# Shaping a helical minibinder against a DUF86 protein

The surface covered by the binder was largely helical and rich in arginine, with hydrophobic side chains near the amino terminus and polar loops farther along. It belonged to a DUF86 domain-containing protein from Betaproteobacteria, and the binder was an 82-residue minibinder with three helices.

Target sequence: MNTRDIEQVRELNPQKADRAIALIKASLSDFRPFDPSVEYSPKELEPYDALADRFVRAVECALRYFRSHELAEFAEQSDTTRNLLNRMEKLGLISNATLWLEMRNVRNRITHDYLPEQQAAMFGEIQRRFGPELLRLTPTLTPSPD

Starting binder: HFFFHLLQHGDSKAAIIILIIQVVEDYFFQYAEDLEEFKEELGKAGPGEREQAKKAFRKNRAKDAEWLIEDLAELLELLERQ

In silico complex, binder last:
Amino acid sequence: MNTRDIEQVRELNPQKADRAIALIKASLSDFRPFDPSVEYSPKELEPYDALADRFVRAVECALRYFRSHELAEFAEQSDTTRNLLNRMEKLGLISNATLWLEMRNVRNRITHDYLPEQQAAMFGEIQRRFGPELLRLTPTLTPSPD
Amino acid sequence: HFFFHLLQHGDSKAAIIILIIQVVEDYFFQYAEDLEEFKEELGKAGPGEREQAKKAFRKNRAKDAEWLIEDLAELLELLERQ
């Protein structure tokens, strides 16, 4: 295994999280709030569909990054996502474990069957609370222990 | 940490195999938690809500499986180069 391959193995989960966060940042940069009174065309729905998909991916990648970080830092694996997030909060990697549990809950329940008001509420939470929390992460700038 | 020890000492095939195992373990860890949450949701749901919960669960399993396959493909290519 050459130097490039070693770096690739060590940085897999941080790099995936960085890329997912970059995509959410792009979606949020010019995001127009969802208006439940508007009948959107399929083309007009694309930024909203992209934000939802990018949010799902970013939460998943972040959680996998946290598990990798915990294993590397402490040689431990928390037995629940709640315990993992409590530890990440204590370490300062996230601002609030309860917020991340809410994000995971939303990630697990995203559906296209939402009523327009439910969609507006979901996108509002992503724009105001969940997005900024995700953008706080700097996975590849955190040194790997060793 | 045994994984990083293997990398540092040039046991690259063993390190990659351990990482493959960890990726698979992460998948099943997440699946087990999602399944328990799904069972709780079904216990509380009315008839229409049950179908919505099933659709969400299936969609999330499919996405997680796609991501697992992508991660394994990357690791298997890396392993083959050793």

Every structure and outcome here came from computational prediction, with no assay behind it. Each mutant carried two substitutions in the binder and was compared with the parent, meaning the best design up to that point.

## 1. Positions 1 and 7

Changing histidine 1 to valine and leucine 7 to tryptophan left predicted binding essentially unchanged. Val1 gave up a faint terminal contact. In the first helix, Leu7 had lain against the target's Met1, Val9 and Arg10, whereas Trp7 met Met1 and Ile6, so the larger side chain mostly exchanged partners.

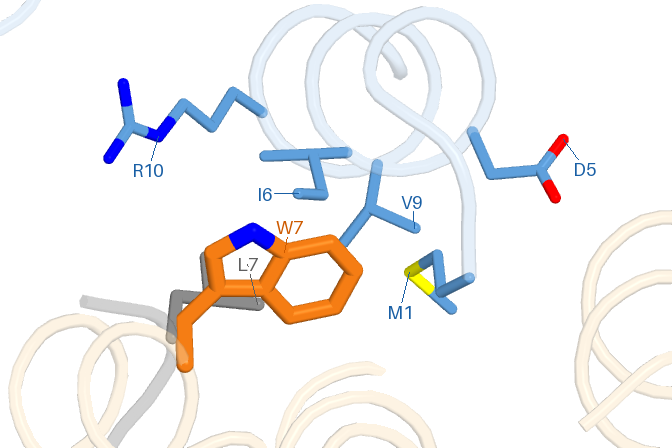
Leucine 7 to tryptophan near target Met1, Ile6, Val9 and Arg10, with the old side chain gray, the new one orange and target residues blue. Only one of the repeated predictions is pictured each time, with dashes for its possible hydrogen bonds; the description keeps to bonds found in a majority of the models.

## 2. Positions 33 and 64

With glutamate 33 to arginine and aspartate 64 to valine, predicted binding was reduced, and the mutant could not be placed reliably. Glu33, in the second helix, had hydrogen-bonded to target Thr81 and paired with Arg104. Asp64, in the third, had paired with target Arg107. Removing two acids and adding a positive charge probably suited this basic patch poorly.

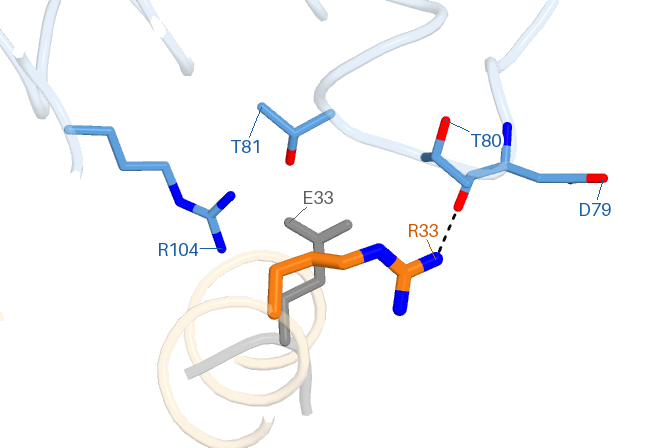
Glutamate 33 to arginine beside target Thr80, Thr81 and Arg104.

## 3. Positions 1 and 22

Histidine 1 to valine, now with glutamine 22 to methionine, scored about level with the parent. Val1 only brushed target Ala75. In the second helix, Met22 rested on target Leu71, which Gln22 had merely grazed, but the closer contact brought no evident benefit.

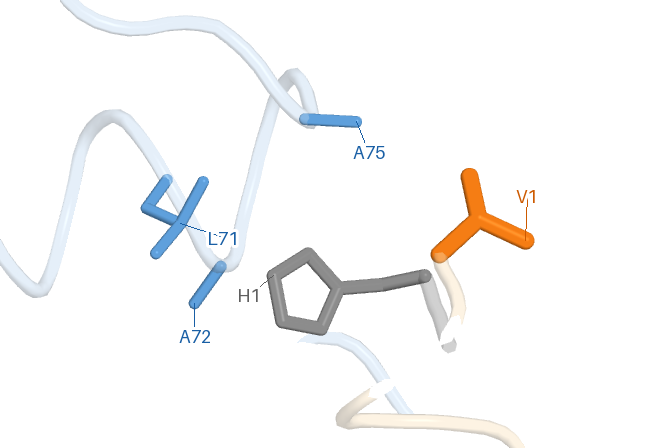
Histidine 1 to valine near target Leu71, Ala72 and Ala75.

## 4. Positions 4 and 22

Phenylalanine 4 to tyrosine and glutamine 22 to phenylalanine greatly improved predicted binding. Tyr4 kept the existing contacts with target Arg10 and Ala72. Phe22 went well beyond the glutamine, lying against target Arg64, Arg67, Ser68 and Leu71. Arginine offers a hydrocarbon stem and a flat charged head, both good partners for an aromatic ring, which may explain the gain. This mutant became the parent.

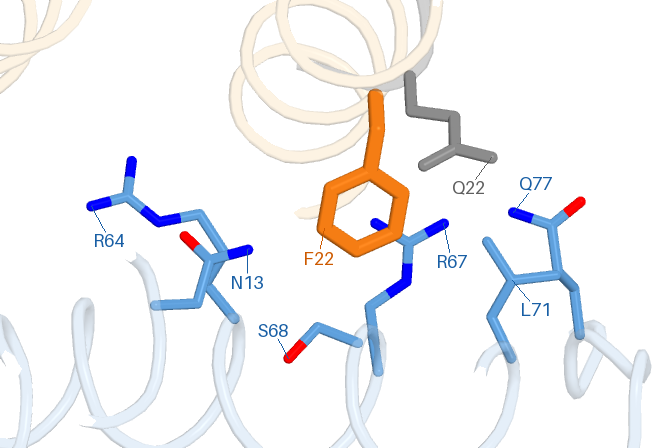
Glutamine 22 to phenylalanine among target Arg64, Arg67, Ser68 and Leu71.

## 5. Positions 4 and 74

Predicted binding held about steady with tyrosine 4 to phenylalanine and glutamate 74 to glutamine. Phe4 touched target Arg10 but lost Ala72, and Gln74 replaced a salt bridge to target Lys16 with a hydrogen bond. Since the tyrosine could be reverted here, Phe22 was the likelier source of the previous gain. The parent stayed.

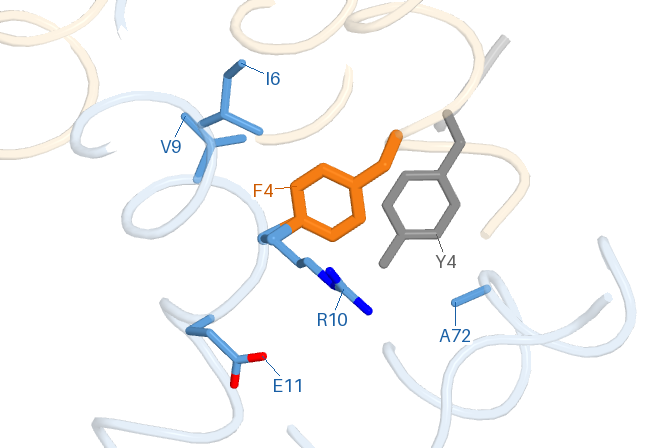
Tyrosine 4 to phenylalanine near target Arg10 and Ala72.

## 6. Positions 26 and 56

The mutant with aspartate 26 to phenylalanine and alanine 56 to glutamate scored above the parent. Phe26, a turn from Phe22, gave up a salt bridge to target Arg67 but stayed against Arg64 and Arg67 and reached Leu63. In the third helix, Glu56 touched target Thr111, where alanine had touched Arg109. Broader aromatic packing was a plausible cause, though neither substitution was tested alone. Both were carried forward.

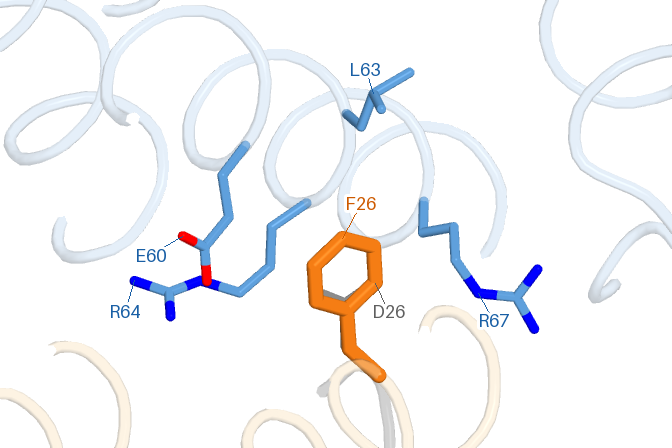
Aspartate 26 to phenylalanine beside target Leu63, Arg64 and Arg67.

## 7. Positions 63 and 71

Lysine 63 to proline and aspartate 71 to arginine sharply reduced predicted binding, leaving no trustworthy model of the complex. Lys63 had paired with target Asp53, and Asp71 with target Lys16, Arg57 and Arg64. Proline could have disrupted the third helix, while arginine would have faced a cluster of like charges.

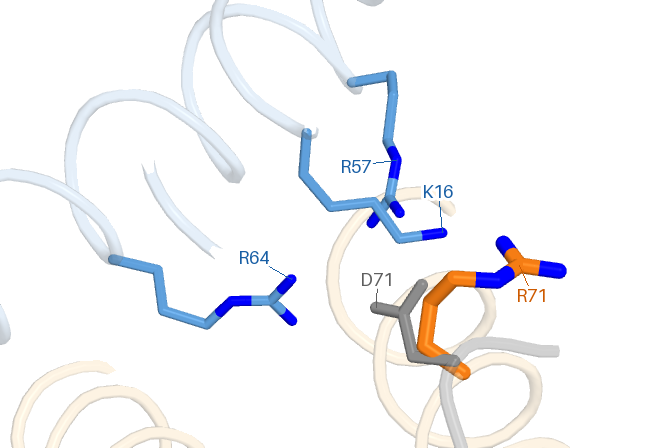
Aspartate 71 to arginine, overlaid on the parent's pose, near target Lys16, Arg57 and Arg64.

## 8. Positions 15 and 29

Alanine 15 to methionine with phenylalanine 29 to tyrosine scored far below the parent. Met15 reached target Ile6 and Val9, where alanine had hardly made contact. Tyr29 kept target Arg67 and Thr80, lost Asp79, and hydrogen-bonded to the backbone of Thr80 and Thr81. Burying a hydroxyl can be costly, but these contacts did not clearly explain the drop.

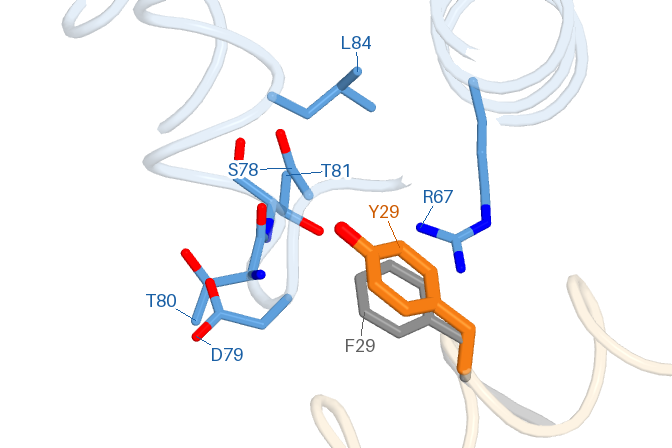
Phenylalanine 29 to tyrosine beside target Arg67, Asp79, Thr80 and Thr81.

## 9. Positions 33 and 37

Shortening two side chains, glutamate 33 to threonine and glutamate 37 to aspartate, greatly reduced predicted binding. Asp37 preserved the salt bridge to target Arg104. Thr33 still hydrogen-bonded to target Thr81 but lost the bond to its backbone, the packing on Thr80 and the charge pairing with Arg104. Position 33 apparently needed glutamate's reach and charge.

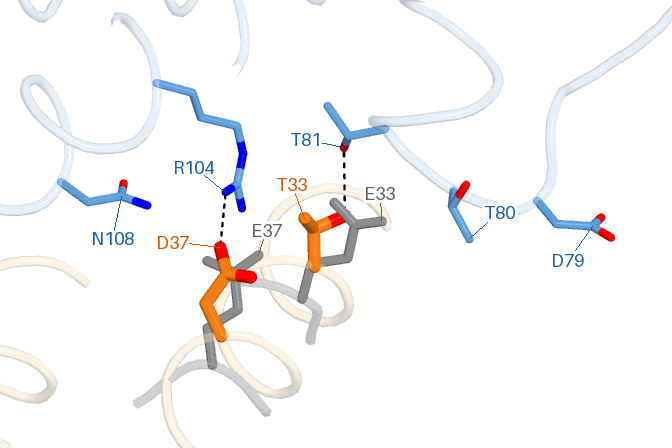
Glutamate 33 to threonine and glutamate 37 to aspartate near target Thr80, Thr81 and Arg104.

## 10. Positions 16 and 19

Predicted binding fell steeply with isoleucine 16 to lysine and leucine 19 to isoleucine. Lys16 lost a faint contact with target Val9, and position 19 shifted from target Leu12 to Val9. Such small changes hardly accounted for the result, although a new charge and altered branching might have disturbed the second helix's hydrophobic face.

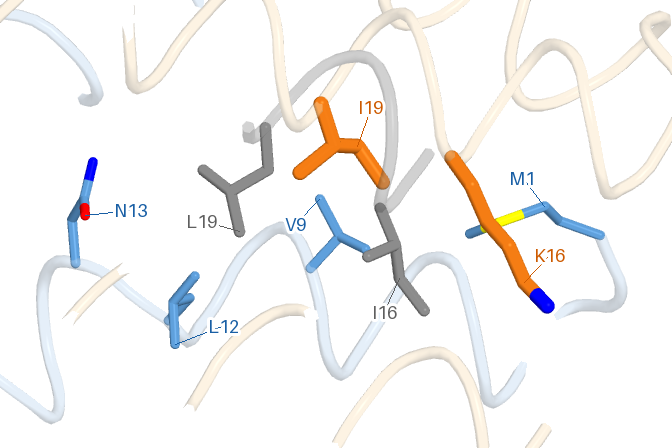
Leucine 19 to isoleucine and isoleucine 16 to lysine near target Val9 and Leu12.

## 11. Positions 1 and 71

Histidine 1 to glutamate and aspartate 71 to serine scored far below the parent, with no dependable placement on the target. His1 had made no lasting contact, so suspicion fell on the loss of Asp71's salt bridges to target Lys16, Arg57 and Arg64. Serine added no repulsion, suggesting that the acid itself mattered.

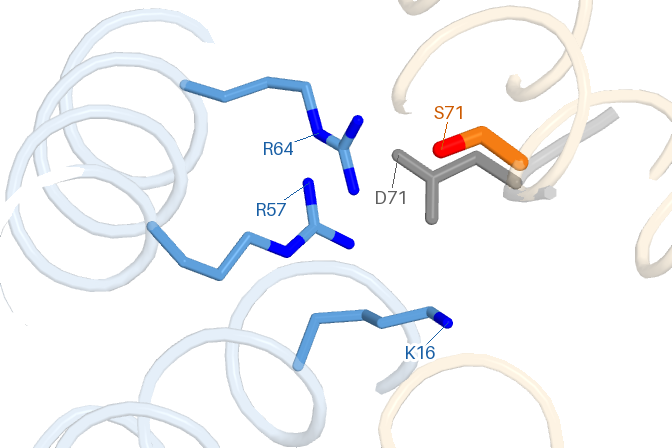
Aspartate 71 to serine, overlaid on the parent's pose, near target Lys16, Arg57 and Arg64.

## 12. Positions 56 and 61

Glutamate 56 to glutamine and arginine 61 to tyrosine reduced predicted binding by a wide margin. Gln56 left target Thr111 for Arg109 and hydrogen-bonded to the backbone of Asn108 and Ile110. Arg61 had bonded to the backbone of target Asn108, despite sitting near Arg107, whereas Tyr61 made no stable contact. The new hydrogen bonds evidently did not compensate.

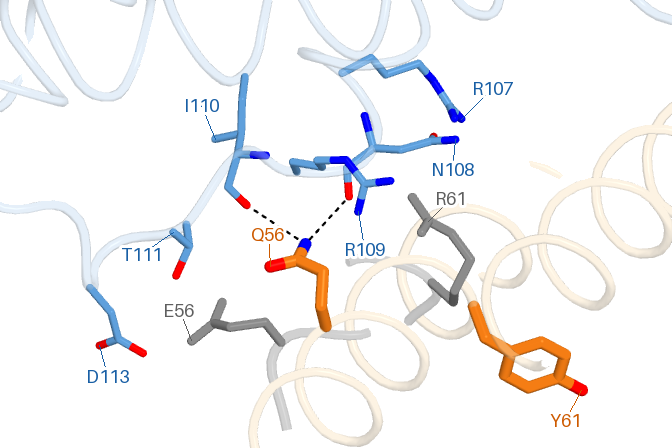
Glutamate 56 to glutamine and arginine 61 to tyrosine near target Arg107, Asn108, Arg109, Ile110 and Thr111.

## 13. Positions 12 and 61

Serine 12 to isoleucine and arginine 61 to lysine left predicted binding roughly unchanged. Ile12 met target Ile6 in place of Met1. Lys61 remained near target Arg107 but lost the hydrogen bond to Asn108, and the binder's Asp34 lost its salt bridge to Arg107. Neither bond therefore seemed essential.

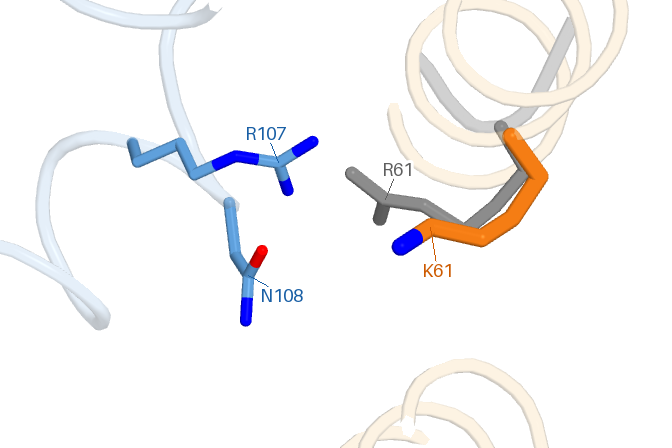
Arginine 61 to lysine near target Arg107 and Asn108.

## 14. Positions 11 and 61

A large reduction in predicted binding followed aspartate 11 to serine and arginine 61 to methionine. Ser11, in a loop, just grazed target Met1, and Met61 had no lasting target partner. With lysine tolerated and both neutral replacements in poorer mutants, position 61 seemed to prefer a positive charge. The target contacts did not explain why.

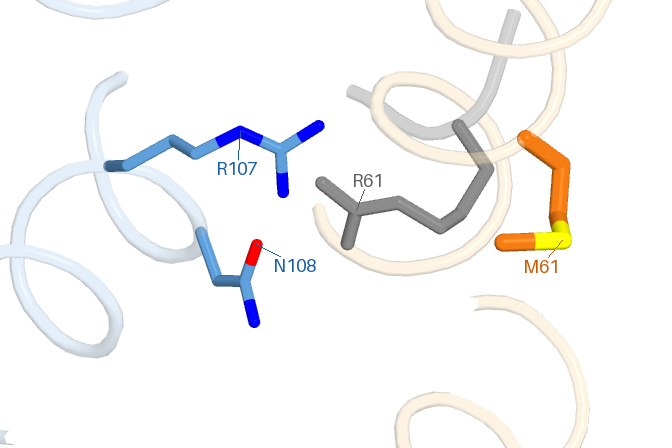
Arginine 61 to methionine near target Arg107 and Asn108.

## 15. Positions 33 and 34

The mutant with glutamate 33 to isoleucine and aspartate 34 to serine scored far below the parent, and its position on the target was uncertain. Isoleucine could not reproduce Glu33's polar bonds to target Thr81 and Arg104. Serine lacked the charge that had paired Asp34 with target Arg104 and Arg107. Either loss could have contributed.

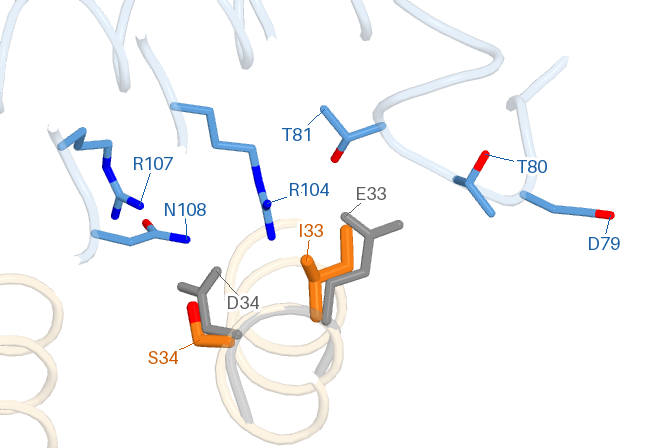
Glutamate 33 to isoleucine and aspartate 34 to serine, overlaid on the parent's pose, near target Thr81, Arg104, Arg107 and Asn108.

## 16. Positions 15 and 34

Alanine 15 to glutamine and aspartate 34 to glutamine improved predicted binding. Gln15 reached target Ile6 and Val9, as methionine had in a poorer mutant, so that contact alone was no guarantee. Gln34 surrendered both salt bridges but kept a hydrogen bond to target Asn108 and packed against it. The acid at 34 thus appeared dispensable with Glu33 present. This pair formed the new parent.

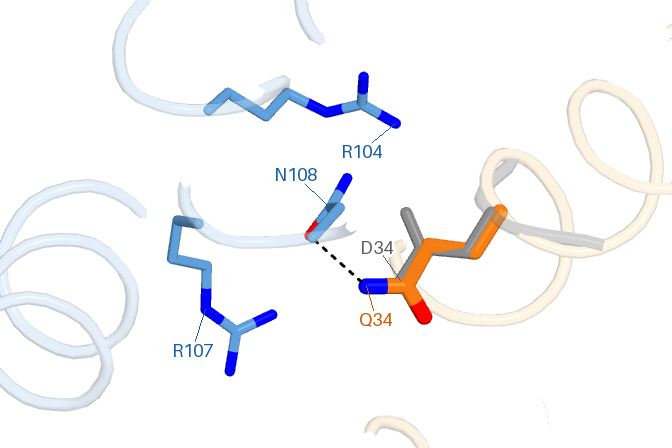
Aspartate 34 to glutamine near target Arg104, Arg107 and Asn108.

## 17. Positions 29 and 63

With phenylalanine 29 to lysine and lysine 63 to arginine, predicted binding was greatly reduced. The ring had rested on target Arg67, Asp79 and Thr80, while Lys29 only skimmed Arg67, Gln77 and Ser78. Arg63 lost the salt bridge to target Asp53, touched Val56 and approached Arg107. Lost packing and charge repulsion probably both played a part.

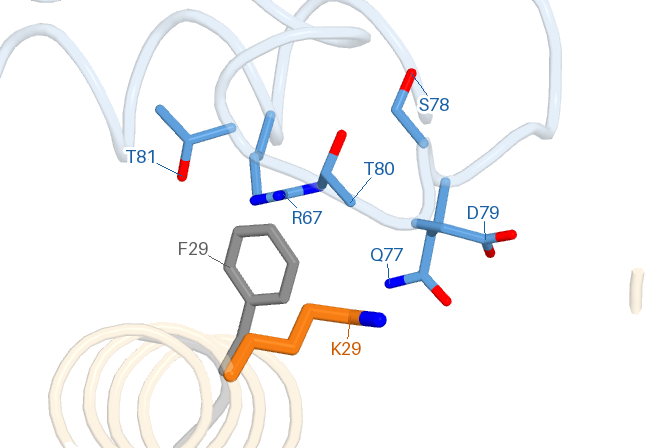
Phenylalanine 29 to lysine near target Arg67, Gln77, Ser78, Asp79 and Thr80.

## 18. Positions 59 and 67

Lysine 59 to histidine and tryptophan 67 to tyrosine scored below the parent. His59 exchanged a glancing contact with target His112 for packing on Thr111, and Tyr67 kept target Arg57 while adding Val56. These local changes offered no obvious explanation, though the binder's Tyr4, Gln15 and Arg61 lost contacts elsewhere.

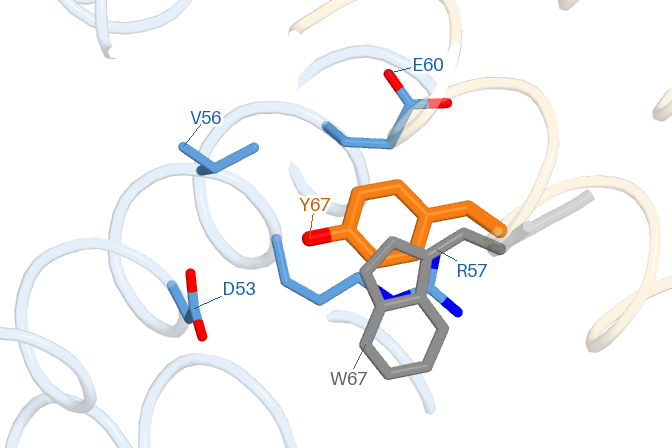
Tryptophan 67 to tyrosine beside target Val56 and Arg57.

## 19. Positions 63 and 66

Predicted binding was reduced by lysine 63 to arginine with glutamate 66 to alanine. Position 66 had no steady target contact either way. Arg63 again traded the salt bridge to target Asp53 for contact with Val56, and the binder's Asn60 and Arg61 lost hydrogen bonds to the target backbone. Keeping the charge was apparently insufficient at 63.

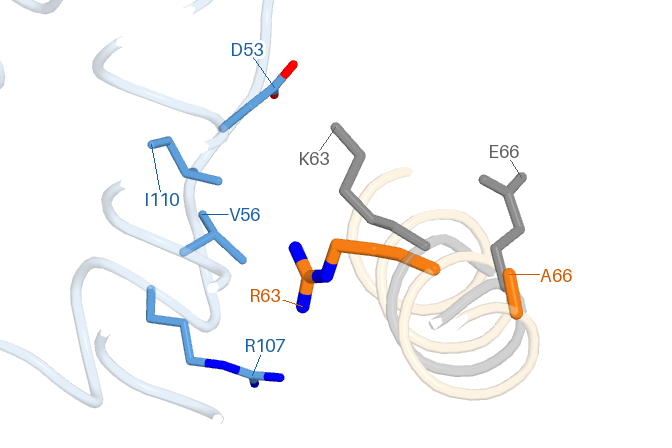
Lysine 63 to arginine and glutamate 66 to alanine near target Asp53, Val56 and Arg107.

## What the predictions favored

The best design was mutant 16, which carried Tyr4, Gln15, Phe22, Phe26, Gln34 and Glu56. It scored far above the start, with a confidently predicted interface.

Final binder: HFFYHLLQHGDSKAQIIILIIFVVEFYFFQYAEQLEEFKEELGKAGPGEREQAKKEFRKNRAKDAEWLIEDLAELLELLERQ

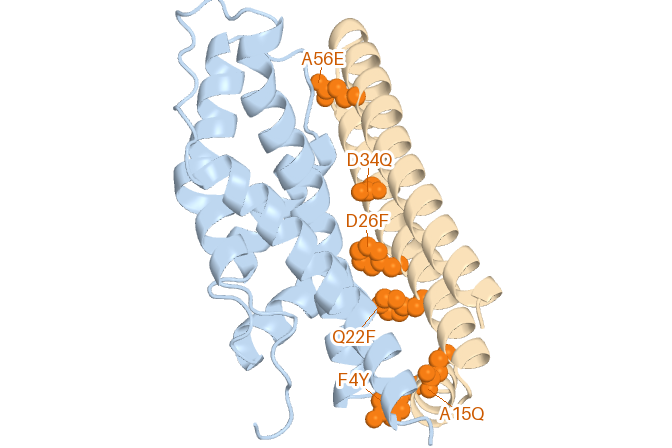
The final complex, with the target pale blue, the binder pale orange and side chains that differ from the start as orange spheres.

The predictions favored phenylalanines at binder positions 22, 26 and 29, covering the target from Leu63 to Leu71 and the loop at Asp79 and Thr80. Acids appeared most valuable where they made several bonds at once: Glu33 with target Thr81 and Arg104, and Asp71 with target Lys16, Arg57 and Arg64. The models also favored lysine at 63 opposite target Asp53 and a basic residue at 61, and accepted glutamine at 34 against target Asn108. Binder positions 1, 4, 7, 12 and 74 tolerated some variation.

Because substitutions came in pairs, these preferences remained inferences. The predictions argued against replacing Glu33 or Asp71, putting tyrosine or lysine at 29, introducing proline into the third helix, or disturbing Ile16 and Leu19 together.